The target is the Relaxase/Mobilisation nuclease domain-containing protein from Enterocloster.

Target sequence: MNTSTAGPGIIIIPRQEFNSYAESRNLIEYITRSGKRSNQSEDLLIIGARGVQISQGIETVIHQFEHIQGMYKPRCHTYGRHCHHEFYCLKDTLVDLCPSLFDRENMKELAYRLSDVYWEKRHQVVYAVHCPDRNTGHYHIHFAVNSICLENGHKWNTTEVYRQKRERVLNDITMQLVEKLLND

Starting minibinder sequence: SREKRIIELMGEAFAKRVPEGYKNVGMQLFEKASHSIELSIEVMALFLSSEEVEELLKEVEEKL

Here is the predicted structure of the unmutated complex.
């Protein structure tokens, strides 16, 4: 049995559900450290988003999520998931062997490329890079994913088969950037 | 030394097992780690499952 997955990172889908506009807002505020949690704001390195206007501020992003959540099936969204939390945990091995990956600009590029996994499916996504201690390399890249595809209203797939597929794609993207940086 | 021989054998076994699409980056990272048995194993785990690493290490042990 394979008890340890190959690859530079793993994707985790927490069991917590976000079944209302308020809970969807709470997830976005949590990963972007825009709530009242000042001690957690020290670990926030980078925020970004796809399919929303993050330059207009987090409140605008929340409202843009809510617009899509309400557009396709208002009755269904009274009861179902509004948002999904996924996060990618980088393994510490690369901190010593490819330290340039962890420079701000390269980590920003990594997070942007990883977010394509969600945006290519036309789900709005907010992402945030957290690292409480840069020296230990505990980098987590959080994704708040709108449950609703903005093109067709279909819901985000969180089955284990699809989690494994996403993990492989995230790992491929990571290794592509690592290879580029080692060749520079 | 015995440590150096172990790392050489690990590198030979890793080159045979690393997925083709990752061979360049995998061997570059292994070379950077090749001063330490422990770090070399961590690099191999970036590309190989725990079962594959166990099989590789068994091959190395048999060749010592």
């Amino acid at each position: 049995m394979n008890t340890s997955t190959a690859g530079p990172g793993i994707i985790i889908i927490p069991r917590q559900e976000f079944n209302s506009y308020a809970e969807s807002r709470n997830l976005i505020e949590y990963i972007t450290r825009s709530g009242k949690r000042s001690n957690q704001s020290e670990d926030l390195l980078i925020i970004g988003a796809r399919g929303v206007q993050i330059s207009q501020g987090i409140e605008t992003v929340i409202h843009q999520f809510e617009h899509i959540q309400g557009m396709y099936k208002p009755r269904c969204h009274t009861y179902g998931r509004h948002c999904h939390h996924e996060f990618y945990c980088l393994k510490d091995t690369l901190v010593d062997l490819c330290p340039s990956l962890f420079d701000r600009e390269n980590m920003k590029e990594l997070a942007y490329r990883l977010s394509d996994v969600y945006w290519e499916k036309r789900h709005q996504v907010v992402y945030a890079v957290h690292c409480p201690d840069r020296n230990t390399g505990h980098y987590h890249i959080h994704f708040a994913v709108n449950s609703i595809c903005l093109e067709n209203g279909h819901k985000w797939n969180t089955t284990e088969v699809y989690r494994q597929k996403r993990e492989r794609v995230l790992n491929d993207i990571t290794m592509q950037l690592v290879e580029k940086l080692l060749n520079d | 030394s015995r440590e150096k021989r172990i790392i050489e054998l690990m590198g030979e076994a890793f080159a045979k097992r690393v997925p083709e699409g990752y061979k360049n980056v995998g061997m570059q990272l292994f070379e950077k780690a090749s001063h330490s048995i422990e770090l070399s194993i961590e690099v191999m785990a970036l590309f190989l499952s725990s079962e594959e690493v166990e099989e590789l290490l068994k091959e190395v042990e048999e060749k010592l």

All structures and binding effects described here are predicted by computation, and none has been measured.

## Variant 1: V25D/V43I

Under V25D/V43I, predicted binding is far worse than for the starting design. Val25, in the binder's helix 2, packs against target Glu179, while Val43 in helix 3 only grazes target Thr93 and Leu97. The variant has no reliable bound pose. An aspartate beside Glu179 plausibly brings charge repulsion, although the larger Ile43 may also contribute.

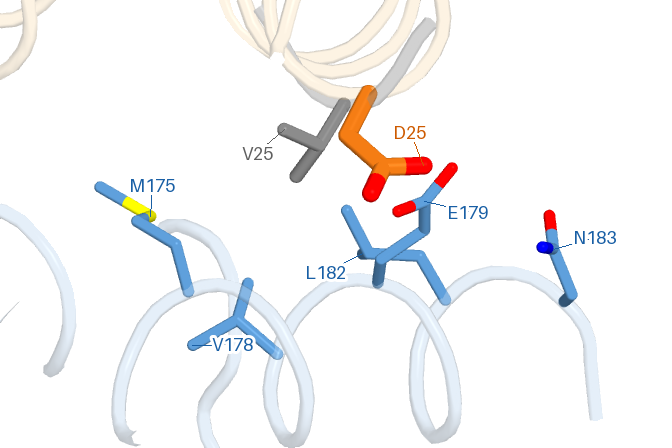
V25D laid onto the earlier design's pose near target Met175, Val178 and Glu179, with the old side chain gray, the new one orange and target residues blue. Here and below, any dashes link polar atoms that lie close in one sampled model; only those that persist from model to model count as bonds in the text.

## Variant 2: K32L/F47P

In terms of predicted binding, K32L/F47P is a large step backward from the starting design. In helix 2, Lys32 rests on target Leu97 and Leu182, which leucine hardly reaches. In helix 3, Phe47 covers target Met175, whereas proline only brushes target Ala6. Binder Val25 gains packing on Met175 and Val178, but this probably cannot offset losing an aromatic ring and putting proline into a helix.

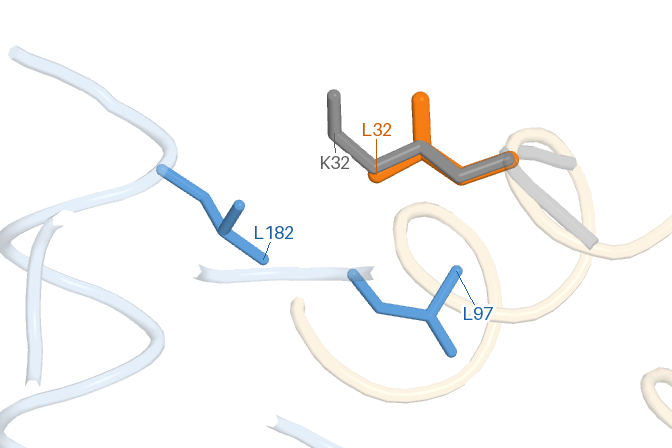
K32L with target Leu97 and Leu182.

## Variant 3: Y22H/L29R

Variant Y22H/L29R gives a large loss in predicted affinity. The binder's loop residue Tyr22 hydrogen-bonds to target Asp172 and lies against Met175, and Leu29 in helix 2 packs on target Leu94 and Leu182. No dependable pose remains. Histidine may be too short to do the tyrosine's work, and arginine would put a charge among leucines; either could explain the loss.

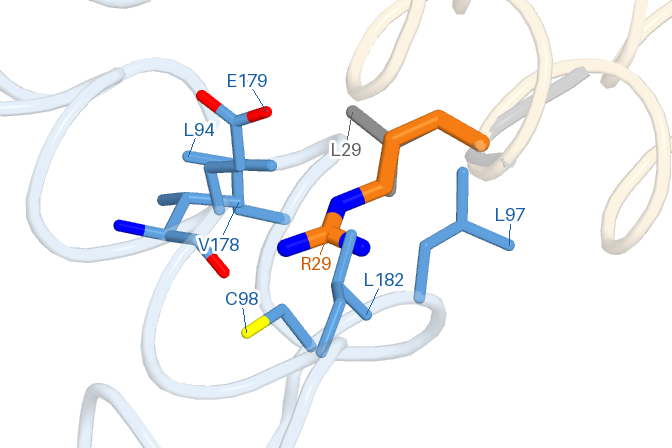
L29R laid onto the earlier design's pose, near target Leu94, Leu97, Val178 and Leu182.

## Variant 4: V43I/L48R

Predicted binding after V43I/L48R deteriorates sharply. Binder Val43 has only slight contact with target Thr93 and Leu97, as does Leu48, in the loop after helix 3, with target Ala6. Such marginal contacts do not explain why the variant lacks a credible pose. V43I is shared with variant 1, which casts suspicion on the extra bulk there without isolating it.

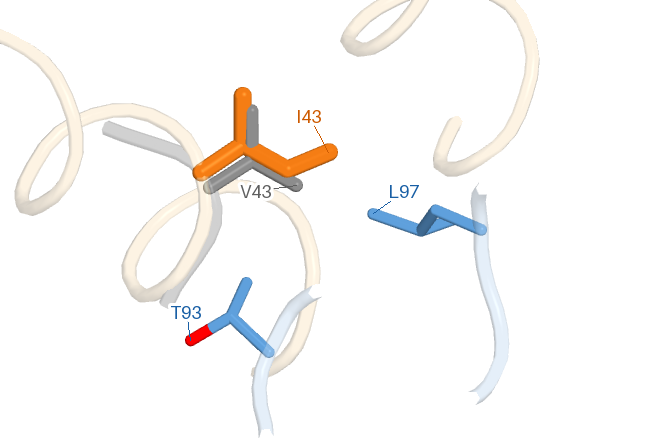
V43I with target Thr93 and Leu97.

## Variant 5: Q28K/A45Q

With Q28K/A45Q, the binder's predicted affinity rises. In helix 2, Lys28 keeps the glutamine's packing on target Leu182 but gives up its hydrogen bond to Asn183. In helix 3, Gln45 lightly touches target Ala6, Gly7 and Lys91, as alanine does, and also reaches Thr5. Binder Glu42 gains a hydrogen bond to target Thr93, so the benefit may be indirect. Both replacements are carried forward into the best design so far.

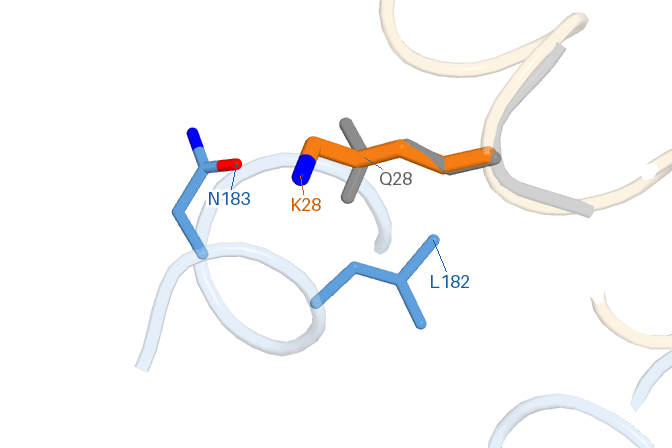
Q28K with target Leu182 and Asn183.

## Variant 6: N24L/E42Q

Under N24L/E42Q, binding is predicted to be worse than for the best design so far. Binder Asn24 in helix 2 hydrogen-bonds to target Glu179, and Glu42 in helix 3 to target Thr93. Both bonds give way to faint contact. Leucine has no polar group to offer a carboxylate, a likely cost, though the share due to Gln42 is unknown.

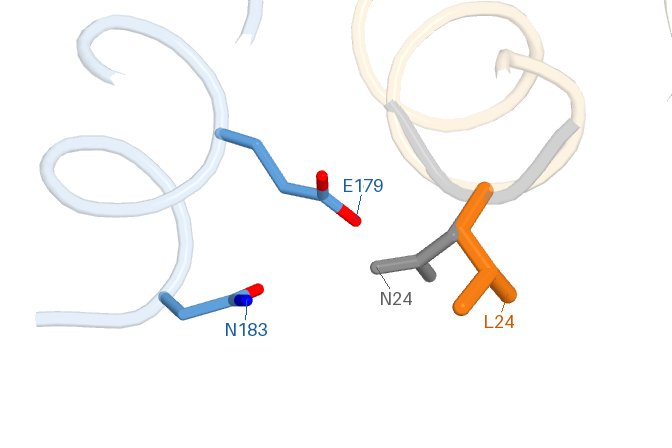
N24L with target Glu179 and Asn183.

## Variant 7: A33L/L46F

In terms of predicted binding, A33L/L46F is a major setback. Binder Ala33 in helix 2 sits against target Leu97. Leu46 in helix 3 makes a backbone hydrogen bond with target Gly7 and packs around Pro8 and Thr93. With both enlarged, no trustworthy pose emerges. The close fit of alanine may leave no room for leucine, especially when phenylalanine adds bulk on the same face.

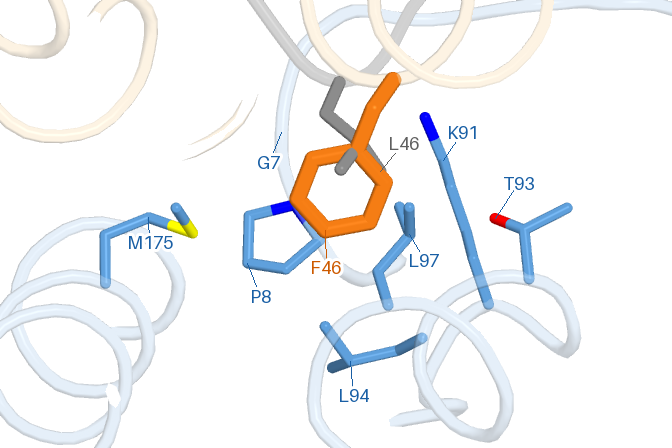
L46F with target Gly7, Pro8, Thr93, Leu94, Leu97 and Met175.

## Variant 8: G21K/Q45H

Variant G21K/Q45H brings a gain in predicted affinity. The binder's loop residue Gly21 has no lasting target contact, whereas lysine forms a salt bridge with target Asp172. At binder position 45, the light touch of glutamine gives way to histidine's backbone-to-backbone hydrogen bond with target Gly7 and a backbone-mediated bond to Lys91. Charge pairing and firmer anchoring of the target's loops could both help, and both replacements are kept.

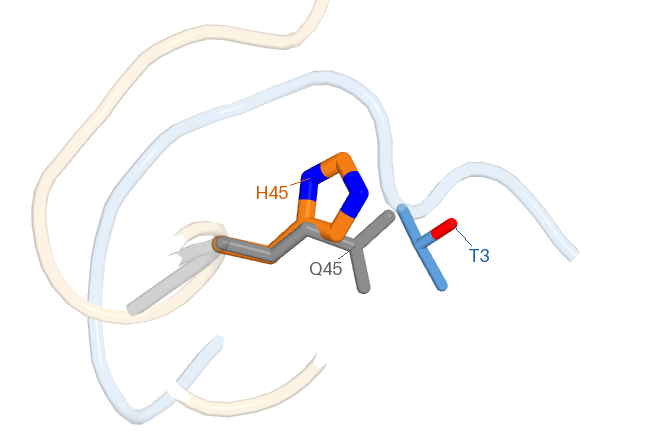
Q45H with target Thr3.

## Variant 9: K32V/S50K

Predicted binding after K32V/S50K deteriorates. Binder Val32 keeps target Leu97 but no longer reaches Leu182. Ser50 in helix 4 hydrogen-bonds to the backbone of target Ser4, where lysine only packs. Binder Val43 gains contact with Leu97, but Ala33 loses it, and the Glu42 bond to target Thr93 and His45 bond to target Gly7 disappear. Weaker anchoring of the target's N-terminal segment is a plausible cause.

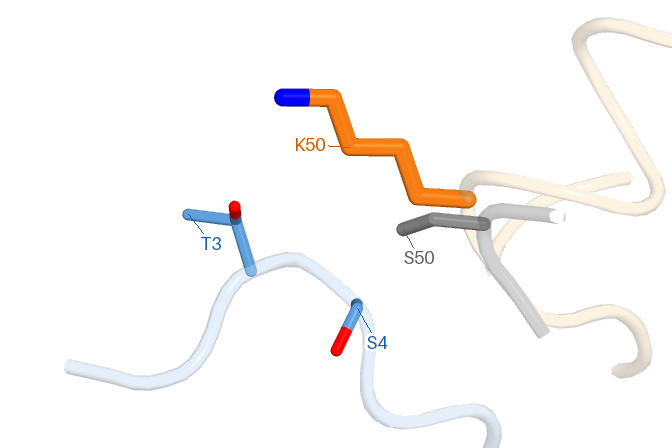
S50K with target Thr3 and Ser4.

## Variant 10: K32R/L48W

With K32R/L48W, the binder's predicted affinity rises. Arg32 retains the lysine's packing on target Leu97 and Leu182, and adds a hydrogen bond to the Leu97 backbone. Trp48 only skims target Thr5 and Ala6, much as leucine skims Ala6. The gain comes despite binder Glu42 losing its bond to target Thr93. Arginine's nonpolar stem and polar tip seem well suited here, but the two effects cannot be separated. Both replacements join the best design so far.

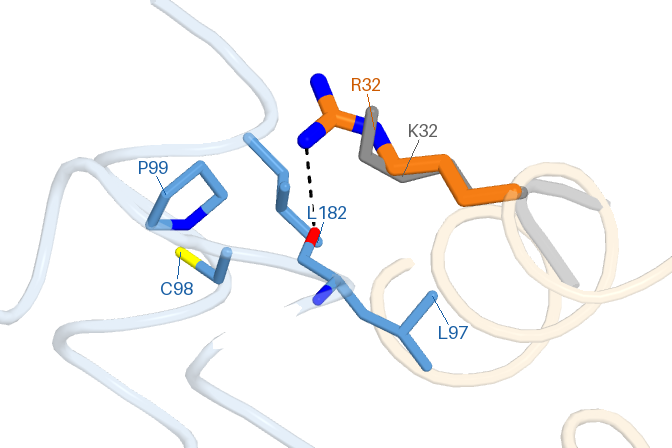
K32R with target Leu97, Cys98, Pro99 and Leu182.

## Variant 11: R32Y/F47V

Under R32Y/F47V, predicted binding is far worse. Binder Tyr32 packs on target Leu97 but loses the backbone bond and the Leu182 contact. Val47 leaves target Met175 and merely grazes Ala6 and Gly7. Binder Val43 and Leu46 pick up target Leu97 and Leu94 respectively, while Ala33 loses Leu97. As in variant 2, a large loss accompanies removal of Phe47, suggesting that its ring matters, though position 32 changes both times.

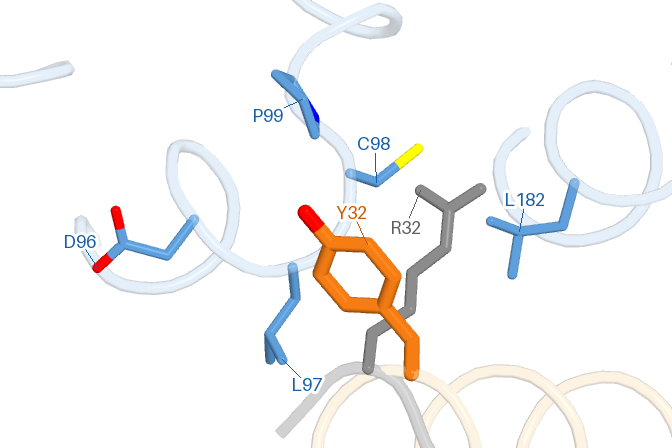
R32Y with target Asp96, Leu97 and Leu182.

## Variant 12: R32Q/L39F

In terms of predicted binding, R32Q/L39F is a step backward from the best design so far. Binder Gln32 scarcely meets target Leu97 and Leu182, and the backbone bond is gone. In helix 3, Leu39 lightly touches target Asp96 and Leu97, and phenylalanine touches only Asp96. Binder Glu42 also stops packing on target Thr93. Thinner coverage of this patch probably accounts for the decline.

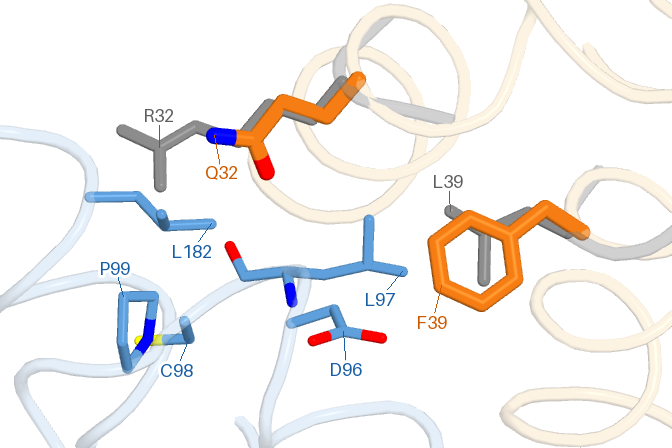
R32Q and L39F with target Asp96, Leu97 and Leu182.

## Variant 13: N24Y/L39H

Variant N24Y/L39H shows a loss in predicted affinity. Binder Asn24 hydrogen-bonds to target Glu179 and Asn183; tyrosine packs on both but bonds only to Asn183. His39 grazes target Asp96 and loses touch with Leu97. Binder Leu29 gains target Leu94, while Glu42 loses Thr93. Together with variant 6, this suggests that nonpolar packing is a poor substitute for the bond to Glu179.

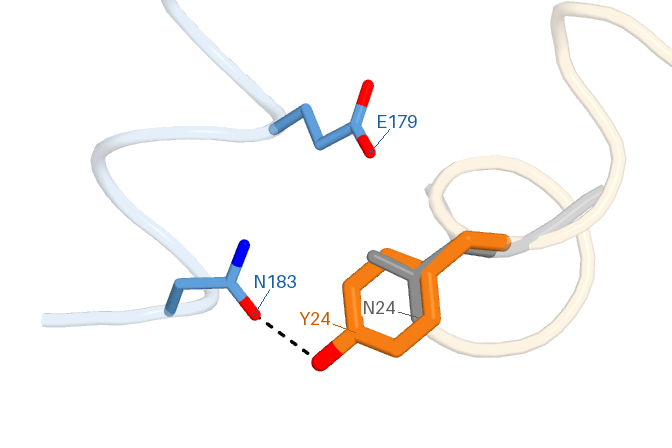
N24Y with target Glu179 and Asn183.

## Variant 14: L39I/L46V

Predicted binding after L39I/L46V deteriorates greatly. Binder Ile39 packs on target Leu97, which leucine only brushes. Val46 preserves the backbone bond with target Gly7 and the packing on Pro8 and Thr93, and adds Met175. Elsewhere, binder Leu29 loses target Val178 and Glu42 loses Thr93. These contacts hardly explain so large a drop. Both new residues are beta-branched, which may strain helix 3.

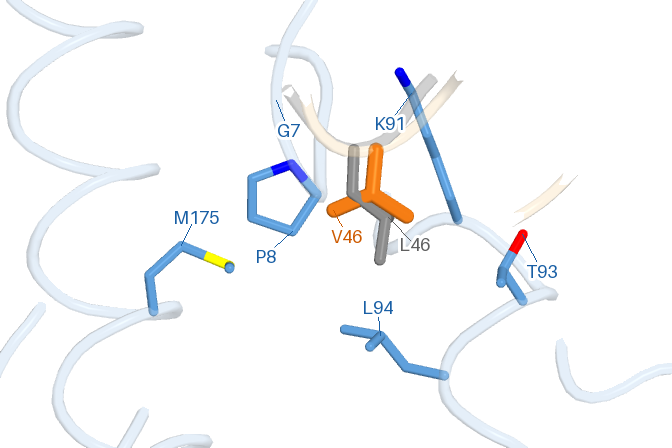
L46V with target Gly7, Pro8, Thr93 and Met175.

## Variant 15: R32K/L46F

With R32K/L46F, the binder's predicted affinity holds roughly steady. Lys32 loses the backbone bond to target Leu97 and only grazes Leu97 and Leu182. Phe46 keeps the Gly7 bond and Pro8 packing, and trades Thr93 for target Gly7, Lys91, Leu94 and Leu97. Binder Lys28 gains target Asn183 and Val43 gains Leu97, while Leu29 loses Val178 and Ala33 loses Leu97.

Phenylalanine can evidently fit, which points to A33L, or the pairing, as the problem in variant 7. The best design so far is unchanged.

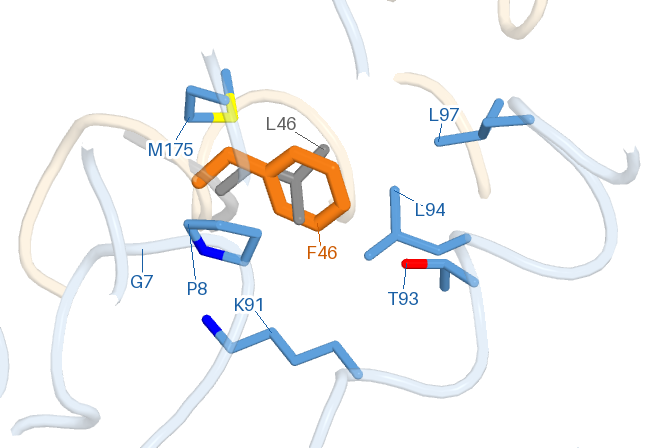
L46F with target Gly7, Pro8, Lys91, Leu94 and Leu97.

## Variant 16: K28A/L29I

Under K28A/L29I, predicted binding is worse. Binder Ala28 is too short to keep the lysine's packing on target Leu182. Ile29 holds Leu182 but shifts from target Val178 to Leu97. Binder Asn24 also loses its bond to target Glu179, and Glu42 its contact with Thr93. Helix 2 probably sits less snugly against the target's C-terminal helix.

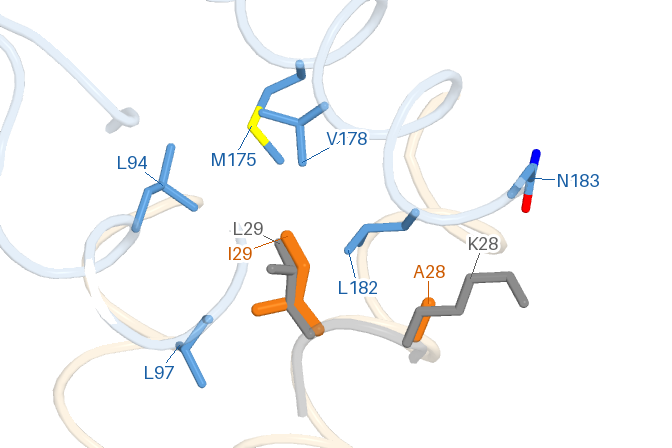
K28A and L29I with target Leu97, Val178 and Leu182.

## Variant 17: L29Y/E42R

In terms of predicted binding, L29Y/E42R is a long step backward. Binder Leu29 nestles against target Val178 and Leu182, and Glu42 packs on target Thr93. The variant yields no convincing pose. Tyrosine may be too large and polar for the leucine's site, in keeping with variant 3, although the charge reversal at position 42 could also be responsible.

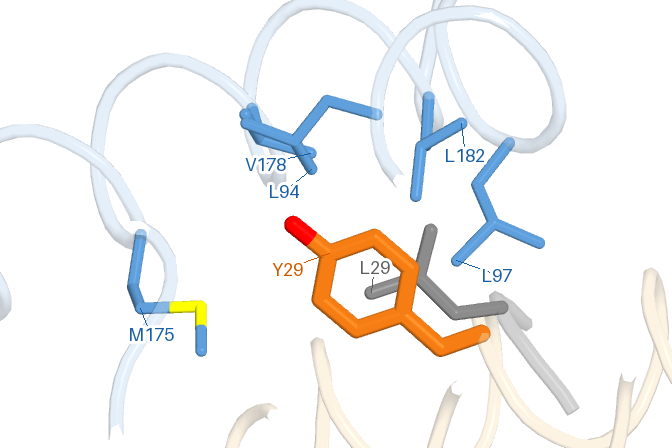
L29Y with target Leu94, Leu97, Val178 and Leu182.

## Variant 18: R32L/E42H

Variant R32L/E42H is about level with the best design so far in predicted affinity, and is not carried forward. Binder Leu32 packs on target Leu97 without the backbone bond or the Leu182 contact, and His42 packs on target Thr93 as glutamate does. Unless the two effects cancel, neither arginine's bond nor glutamate's charge is essential. Tolerance of Leu32 also makes F47P the likelier cause of the loss in variant 2.

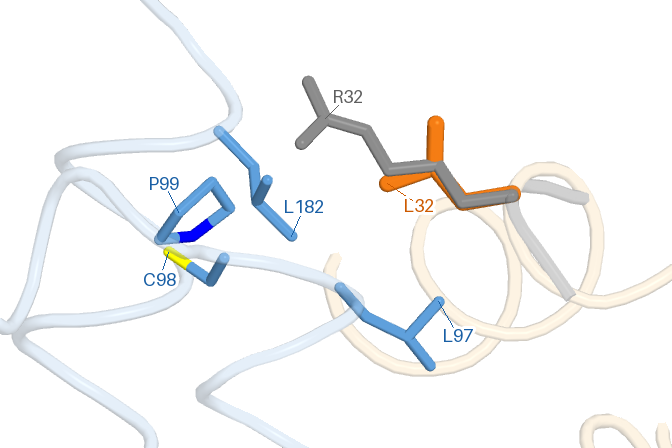
R32L with target Leu97, Cys98, Pro99 and Leu182.

## The best design and what the target wants

The best design overall is variant 10, which carries G21K/Q28K/K32R/A45H/L48W. It is predicted to bind far better than the starting design, with a confidently modelled interface.

Final sequence: SREKRIIELMGEAFAKRVPEKYKNVGMKLFERASHSIELSIEVMHLFWSSEEVEELLKEVEEKL

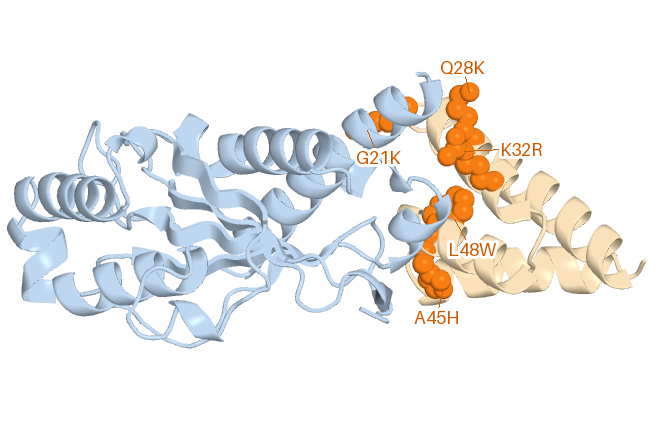
The final complex, with the target pale blue, the binder pale orange and side chains that differ from the start as orange spheres.

The predictions favor a close nonpolar fit over the target's Leu97, Met175, Val178 and Leu182. On the binder, that means valine at 25, leucine at 29, alanine at 33 and phenylalanine at 47, with leucine or phenylalanine at 46 beside target Pro8. Long side chains at 28 and 32 cover the edge of this patch. The best design uses lysine and arginine there, though lysine or leucine at 32 gives comparable predicted binding in particular pairings.

Around this core, the predictions favor matched polar groups: binder Lys21 and Tyr22 for target Asp172, and Asn24 for target Glu179 and Asn183. Binder His45, Leu46 and Ser50 hold the target's N-terminal loop through backbone hydrogen bonds at Gly7 and Ser4. Position 42 accepts glutamate or histidine against target Thr93, and Trp48 has little direct contact.

Because every variant pairs two replacements, the warnings are inferences. The predictions argue against an acid at 25, charged or bulky side chains at 29, enlargement of 33 or 43, beta-branching at 39 and 46 together, and losing the ring at 47 or the hydrogen bonds at 24 and 50.